A helical minibinder against a Mut7-C RNAse domain-containing protein

The starting design is a 63-residue minibinder that lays two helices against a Mut7-C RNAse domain-containing protein from a Candidatus Lokiarchaeota archaeon.

Target sequence: MKFLTDEMEGNLTSWLRFLGYDTKYAKDFEVKFGTPVEDDILIEQCFLEYRILITRDREMANRYRKKFLLLLSNNPEFYNGFEIESDEIITPLILLDTDDFVQSMAVLHHKFKIRLDYIPELARCSACNFTIKKVKDKSVFLEKIPEGVYQNNQDFWVCENNSCGKLYWIGGHFEDIYHKLDEVKKAIEESYN

Starting binder: HPLSPSEQEQLNRLIERSFELGHKAAKTINKLRRDYPPDDPKAQKIIRINEQIIKDNVAAVNQ

Predicted structure:
């Protein structure tokens, strides 16, 4: 299950990547397509790569629906590329009516049953969407890690994109991840009751 | 002239409903193509009906 987020969803993009979802961000396309990237180009990328669009822009969502419907008229099997398993009709599109992170994640979970558990082996780089790998020998990165972080952490992960090389560890960032995911789980449980 | 807020909401609901109906029709076509031979006359009749449903909804949202 893959996503594309519009330019307003930078924070949500980082979180989906941490949860292990291949998520392309609208601003990342500026290298190839210029600034700003037109909505129609982003929508076309969704259809080329079978990405679920996440946006707060109703006009963009309506344009997505019109173009998707036209694609279905030419090829009804087009939907199968998204690999969404359900007996219900599930549109590969989310129009968010909020900028609140907890509410946004709850909507994603209700509609697409996204995983709400952080699994480091599945995580992707929040900056560039590449996979991350566990570092076997943290001493290789001694000069790149603050001393307190190095001494207090045994496990590190590094982005597999050589031009990125971002390092990750369980600590302030990941503790915030667990707390935020617990908030989302509580919000989902309360919506059922 | 620009649509009023009420008219814009009606258009938004039309687009959403037309998409849902077209998507449901596409799912029906896919199921029949999976479950029946390509020359089954009953399945092909239903497929053509659903293809027309998709086309009608494309026309409705592009007025």
């Amino acid at each position: 299950m893959k996503f594309l987020t519009d330019e307003m969803e930078g924070n949500l993009t980082s979180w989906l990547r941490f949860l292990g979802y291949d998520t392309k961000y609208a601003k990342d396309f500026e290298v190839k397509f210029g600034t700003p990237v037109e909505d129609d180009i982003l929508i076309e990328q969704c259809f080329l790569e079978y990405r679920i669009l996440i946006t707060r822009d109703r006009e963009m969502a309506n344009r997505y629906r019109k173009k998707f419907l036209l694609l279905l008229s030419n090829n009804p099997e087009f939907y199968n590329g998204f690999e969404i398993e359900s007996d219900e009709i599930i549109t590969p599109l989310i129009l968010l009516d909020t900028d609140d992170f907890v509410q946004s994640m709850a909507v994603l979970h209700h509609k697409f049953k996204i995983r709400l558990d952080y699994i480091p082996e599945l995580a992707r780089c929040s900056a560039c969407n590449f996979t991350i790998k566990k570092v076997k020998d943290k001493s290789v990165f001694l000069e790149k890690i603050p001393e307190g972080v190095y001494q207090n952490n045994q496990d590190f992960w590094v982005c597999e994109n050589n031009s990125c090389g971002k390092l990750y560890w369980i600590g302030g960032h990941f503790e915030d991840i667990y707390h935020k995911l617990d908030e989302v789980k509580k919000a989902i449980e309360e919506s059922y009751n | 002239h620009p649509l009023s807020p009420s008219e814009q909401e009606q258009l938004n609901r039309l687009i959403e409903r037309s998409f849902e109906l077209g998507h449901k029709a596409a799912k029906t076509i896919n199921k029949l193509r999976r479950d029946y031979p390509p020359d089954d006359p009953k399945a092909q009749k239903i497929i053509r009906i659903n293809e027309q449903i998709i086309k009608d909804n494309v026309a409705a949202v592009n007025q």

Helix 1 makes most of the contacts. At one end, its Asn12, Ile15 and Glu16 meet a polar patch formed by target Arg58, Asn62, Arg65 and Lys66. In the middle, its Phe19 and His23 cover target Phe68, Leu72, Tyr79, Ile89 and Thr91, and farther along its Ala26, Ile29 and Asn30 gather around target Pro76. Helix 2 rests Ile54, Val58 and Val61 on the target helix from Lys66 to Ser73.

All structures here are predicted, and each effect reflects a computed assessment of the interface, not a measurement. Each variant is made from the best design so far, called the parent, and compared with it.

1. With F19E, A26Q and N57W, computed binding goes down sharply. The variant cannot be placed reliably on the target. In the parent, Phe19 lies against target Arg65, Phe68 and Thr91, Ala26 meets target Leu72 and Pro76, and Asn57 grazes target Leu69. A buried charge or the added bulk could be responsible.

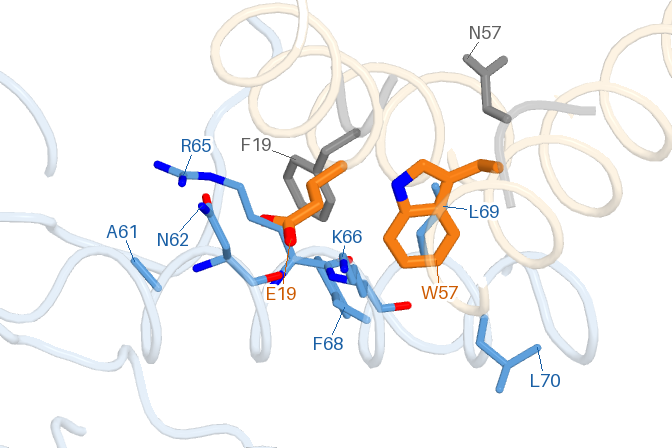
F19E and N57W overlaid on the parent's pose near target Arg65, Phe68 and Leu69, with old side chains gray, new ones orange and target residues blue. These views use one predicted model apiece and draw its polar contacts as dashes; only those that persist from model to model count as bonds in the text.

2. A26S and R33L together also send computed binding far down, and no dependable pose emerges. Serine would bring a hydroxyl to the nonpolar target Leu72 and Pro76, while leucine removes a binder charge near target Glu77. Either might be costly.

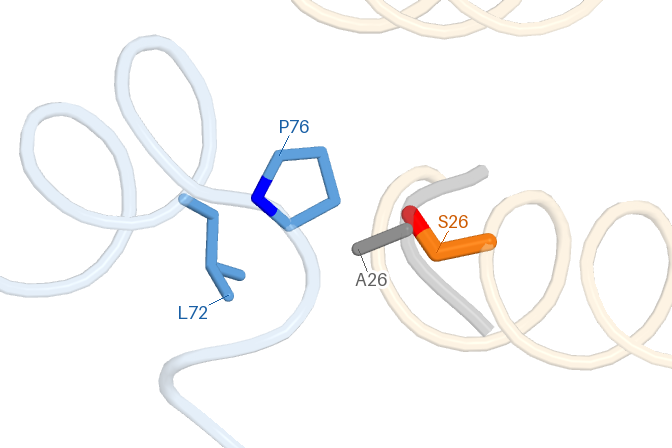
A26S overlaid on the parent's pose beside target Leu72 and Pro76.

3. F19S with N30Y moves computed binding up. Tyr30 leans on target Glu77 and Asn80, replacing Asn30's hydrogen bonds to the target backbone. Ser19 keeps none of phenylalanine's contacts consistently, and binder Glu16 loses its salt bridges to target Arg58 and Arg65. With so much lost, the contacts do not explain the gain. Both replacements pass into the new parent.

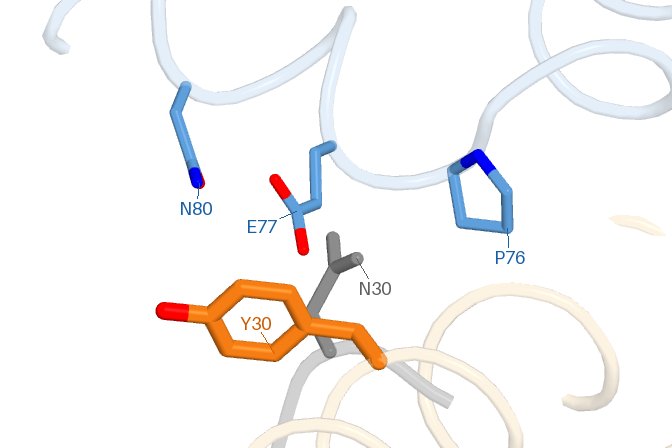
N30Y with target Pro76, Glu77 and Asn80.

4. L11W and A26I bring a large drop in computed binding. The model finds no convincing placement. Binder Leu11 has no lasting contact to lose, so suspicion falls on the branched isoleucine crowding target Leu72 and Pro76, although the two effects are not separated.

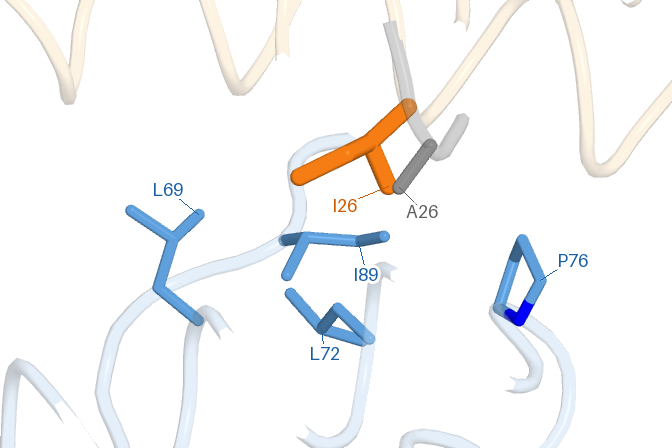
A26I on the parent's pose, among target Leu69, Leu72, Pro76 and Ile89.

5. Computed binding falls steeply with G22Q alone, and the pose becomes uncertain. Binder Gly22, midway along helix 1, only brushes target Leu69. Its lack of a side chain probably lets the helix approach closely, so a position with little contact may still have no room to spare.

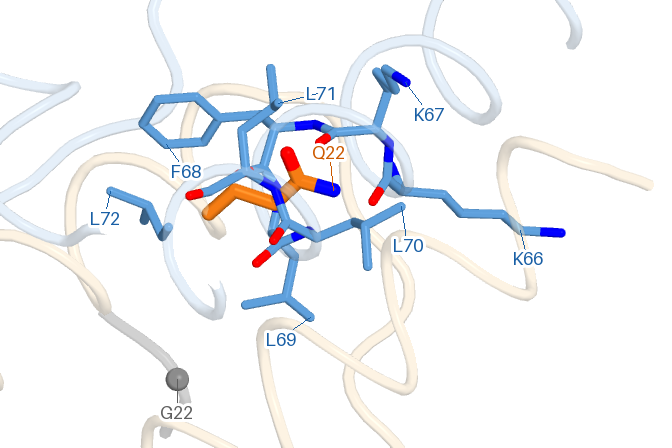
G22Q on the parent's pose, facing target residues Lys66 through Leu72.

6. V58I, on helix 2, takes computed binding far down. The parent's valine sits against target Leu69 and Leu70, whereas the variant has no trustworthy pose. Isoleucine is also hydrophobic and only one carbon larger, which suggests a very close fit.

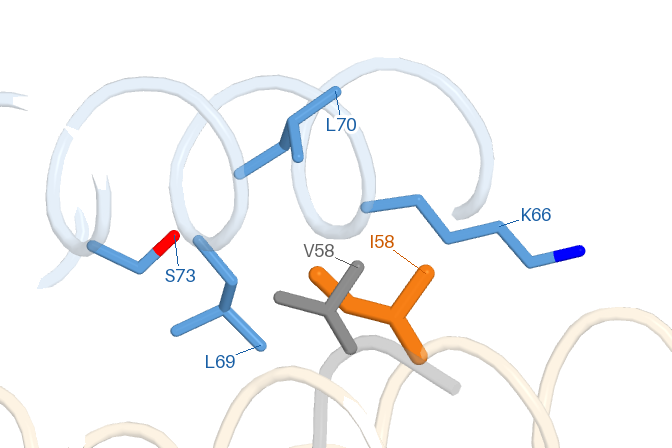
V58I with target Lys66, Leu69, Leu70 and Ser73.

7. Combining A26G, R33T and V58I lowers computed binding greatly, again without a reliable pose. Glycine removes the methyl group facing target Pro76, and threonine shortens a side chain at the interface's edge. V58I is damaging enough alone, and these companions do not rescue it.

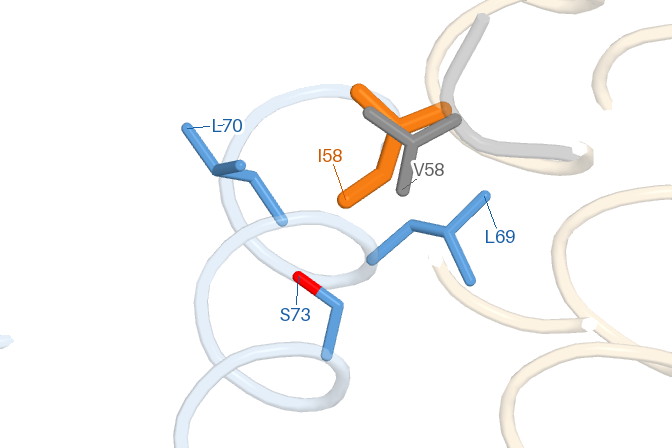
V58I overlaid on the parent's pose near target Leu69, Leu70 and Ser73.

8. H23I drives computed binding up by a large margin. Histidine's hydrogen bond to the backbone of target Ile89 goes, as does its packing with target Leu72 and Ile90. Isoleucine keeps target Phe68, Ile89 and Thr91 and adds Tyr79, so a nonpolar side chain seems to suit this largely hydrophobic pocket. Nearby, binder Ser19 gains a hydrogen bond to target Thr91, while binder Glu20 and Lys27 reach target Ile89 and Tyr79, respectively. This variant becomes the parent.

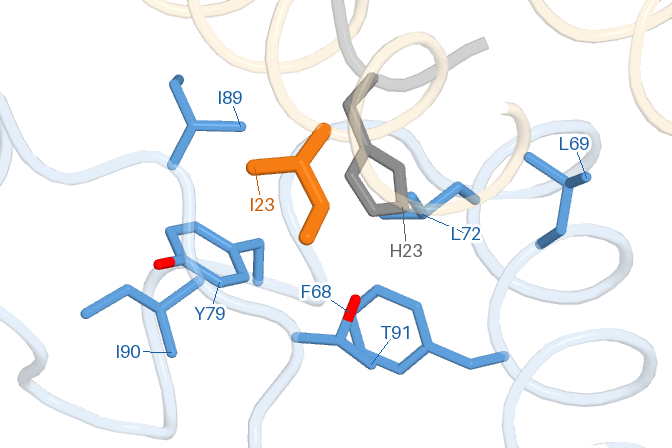
H23I among target Phe68, Leu72, Tyr79, Ile89 and Thr91.

9. Under A26V and N62H, computed binding goes down. Both add contacts: binder Val26 picks up target Leu72, and binder His62 settles against target Lys66 and Leu70. Elsewhere, target Arg58 gains salt bridges but also comes near the like-charged binder Arg13, and binder Ser19 loses its hydrogen bond to target Thr91. The added bulk may shift helix 1 out of its preferred seat.

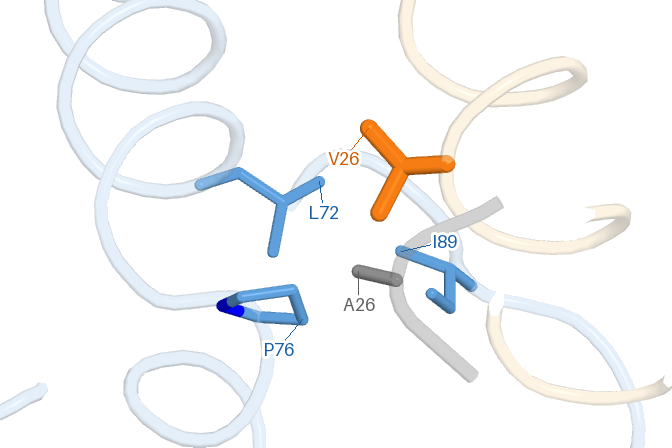
A26V beside target Leu72, Pro76 and Ile89.

10. I15L also brings computed binding down. Leucine touches the same target Asn62, Arg65 and Lys66, but binder Asn12 loses its hold on target Arg58 and Asn62, and binder Ser19 parts from target Arg65. Moving the side chain's branch point apparently disturbs its neighbours.

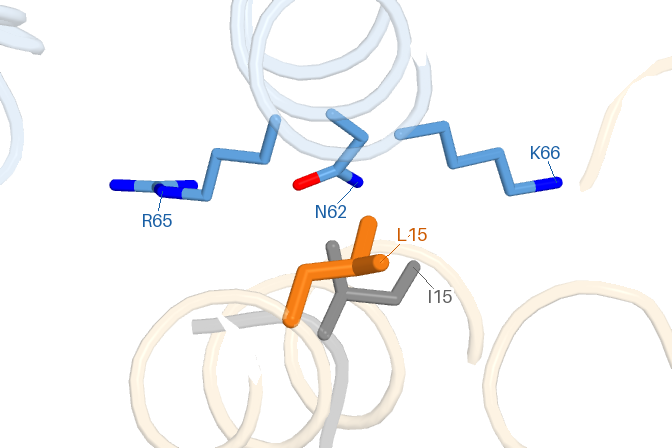
I15L against target Asn62, Arg65 and Lys66.

11. N12D, Y30N and N62Y together raise computed binding. Asp12 keeps the hydrogen bond to target Asn62 and adds a salt bridge to target Arg58. The restored Asn30 gives up tyrosine's contact with target Asn80 and bonds to the backbone of target Pro76. Where binder Asn62 only skims target Lys66, Tyr62 lies on target Lys66 and Leu70 and hydrogen bonds to the target backbone at Lys66 and Lys67. Any of the three could contribute, and all are carried forward.

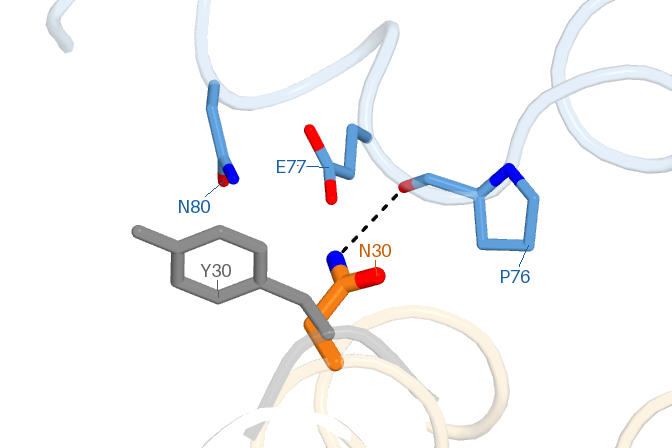
Y30N with target Pro76, Glu77 and Asn80.

12. With Q8I, I29K and N30V, computed binding plunges, and no clear pose remains. Binder Gln8 is peripheral, but Ile29 and Asn30 both hold target Pro76. Lysine puts a charge by that nonpolar ring and valine's side chain cannot hydrogen bond, which may account for the loss.

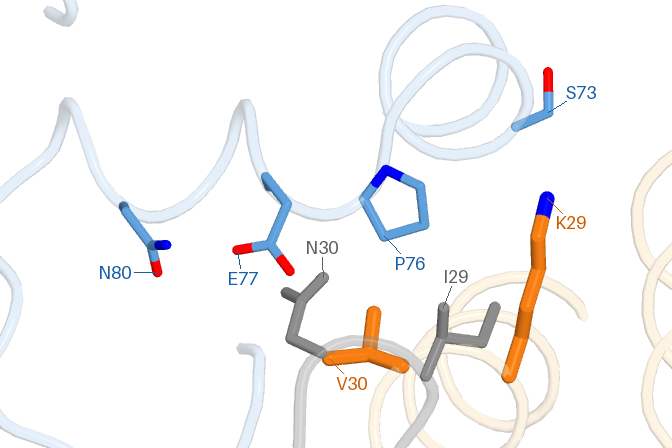
N30V and I29K on the parent's pose, near target Ser73, Pro76, Glu77 and Asn80.

13. Computed binding declines with D12P and N30S. Proline gives up the salt bridge to target Arg58 and the hydrogen bond to target Asn62, and may strain helix 1. Ser30 bonds to target Glu77 but lets go of Pro76. New helix 2 contacts with target Leu69 evidently do not compensate.

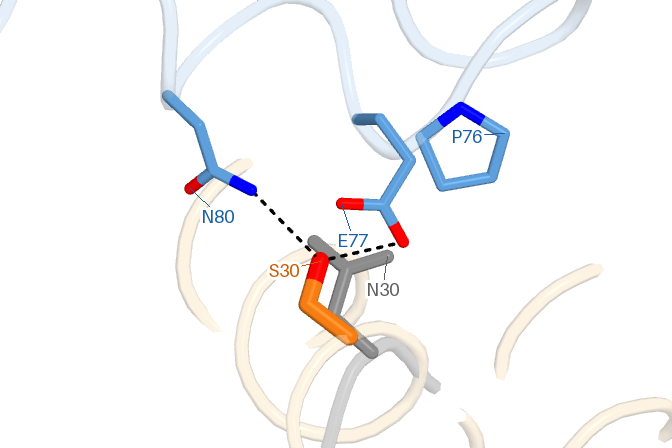
N30S beside target Pro76, Glu77 and Asn80.

14. N30M plus R33L pushes computed binding far down. Met30 touches target Pro76 and Ile89 but lacks asparagine's backbone hydrogen bond, and binder position 33 stays marginal. Tyr30 also lacks that bond in an earlier parent, so its loss may be only part of the explanation.

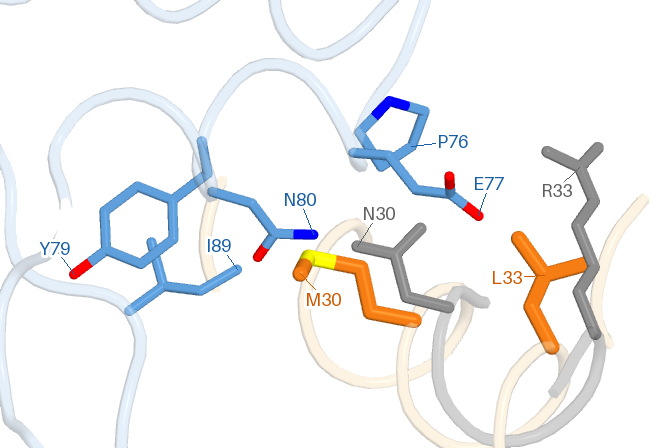
N30M and R33L with target Pro76, Glu77 and Ile89.

15. A26M by itself causes a large fall in computed binding. Methionine retains alanine's contacts with target Leu72 and Pro76 and adds target Tyr79, so the contacts alone do not explain the result. Plausibly the space suits a methyl group, and a longer chain fits only with strain.

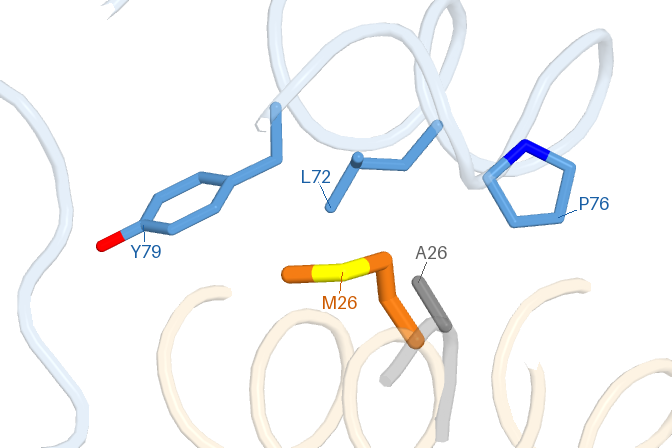
A26M against target Leu72, Pro76 and Tyr79.

16. K27R, R33F and I54A send computed binding steeply down, leaving the pose unresolved. In the parent, Lys27 lies along target Tyr79 and Ile89, Arg33 grazes target Pro76, and Ile54 meets target Ser73. Bulkier groups on helix 1 or lost packing on helix 2 could each be the cause.

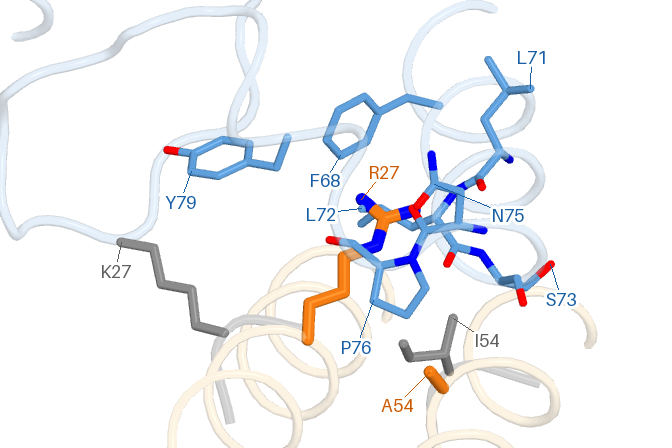
K27R and I54A on the parent's pose, near target Leu72, Ser73, Pro76 and Tyr79.

The best design overall is variant 11, whose computed binding is far above that of the start and whose interface is predicted with confidence. It carries N12D, F19S, H23I and N62Y, with position 30 back at asparagine.

Final binder: HPLSPSEQEQLDRLIERSSELGIKAAKTINKLRRDYPPDDPKAQKIIRINEQIIKDNVAAVYQ

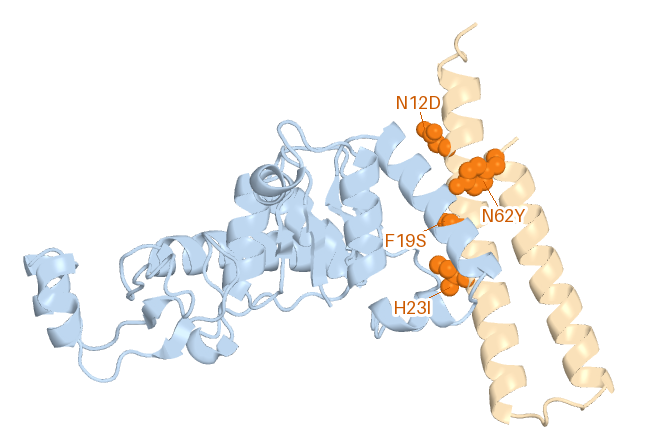
The final complex, with the target pale blue, the binder pale orange and side chains that differ from the start as orange spheres.

The predictions favor a hydrophobic centre with polar anchors around it. The clearest gain comes from binder Ile23, set among target Phe68, Tyr79, Ile89 and Thr91. Support for the anchors comes only from combined replacements: an acidic Asp12 for target Arg58, a small hydroxyl at Ser19 for target Thr91, an amide at Asn30 for the backbone of target Pro76, and an aromatic Tyr62 across target Lys66 and Leu70.

Where the chains pack closely, the predictions favor keeping the binder's shape: Ile15, Gly22, Ala26 and Val58 each outperform the single replacement tried alone there. Every variant that alters binder Ala26 or Arg33 fares worse, although Arg33 is never changed by itself. The main thing to avoid is extra bulk at binder positions 22, 26 and 58, even when it adds contacts.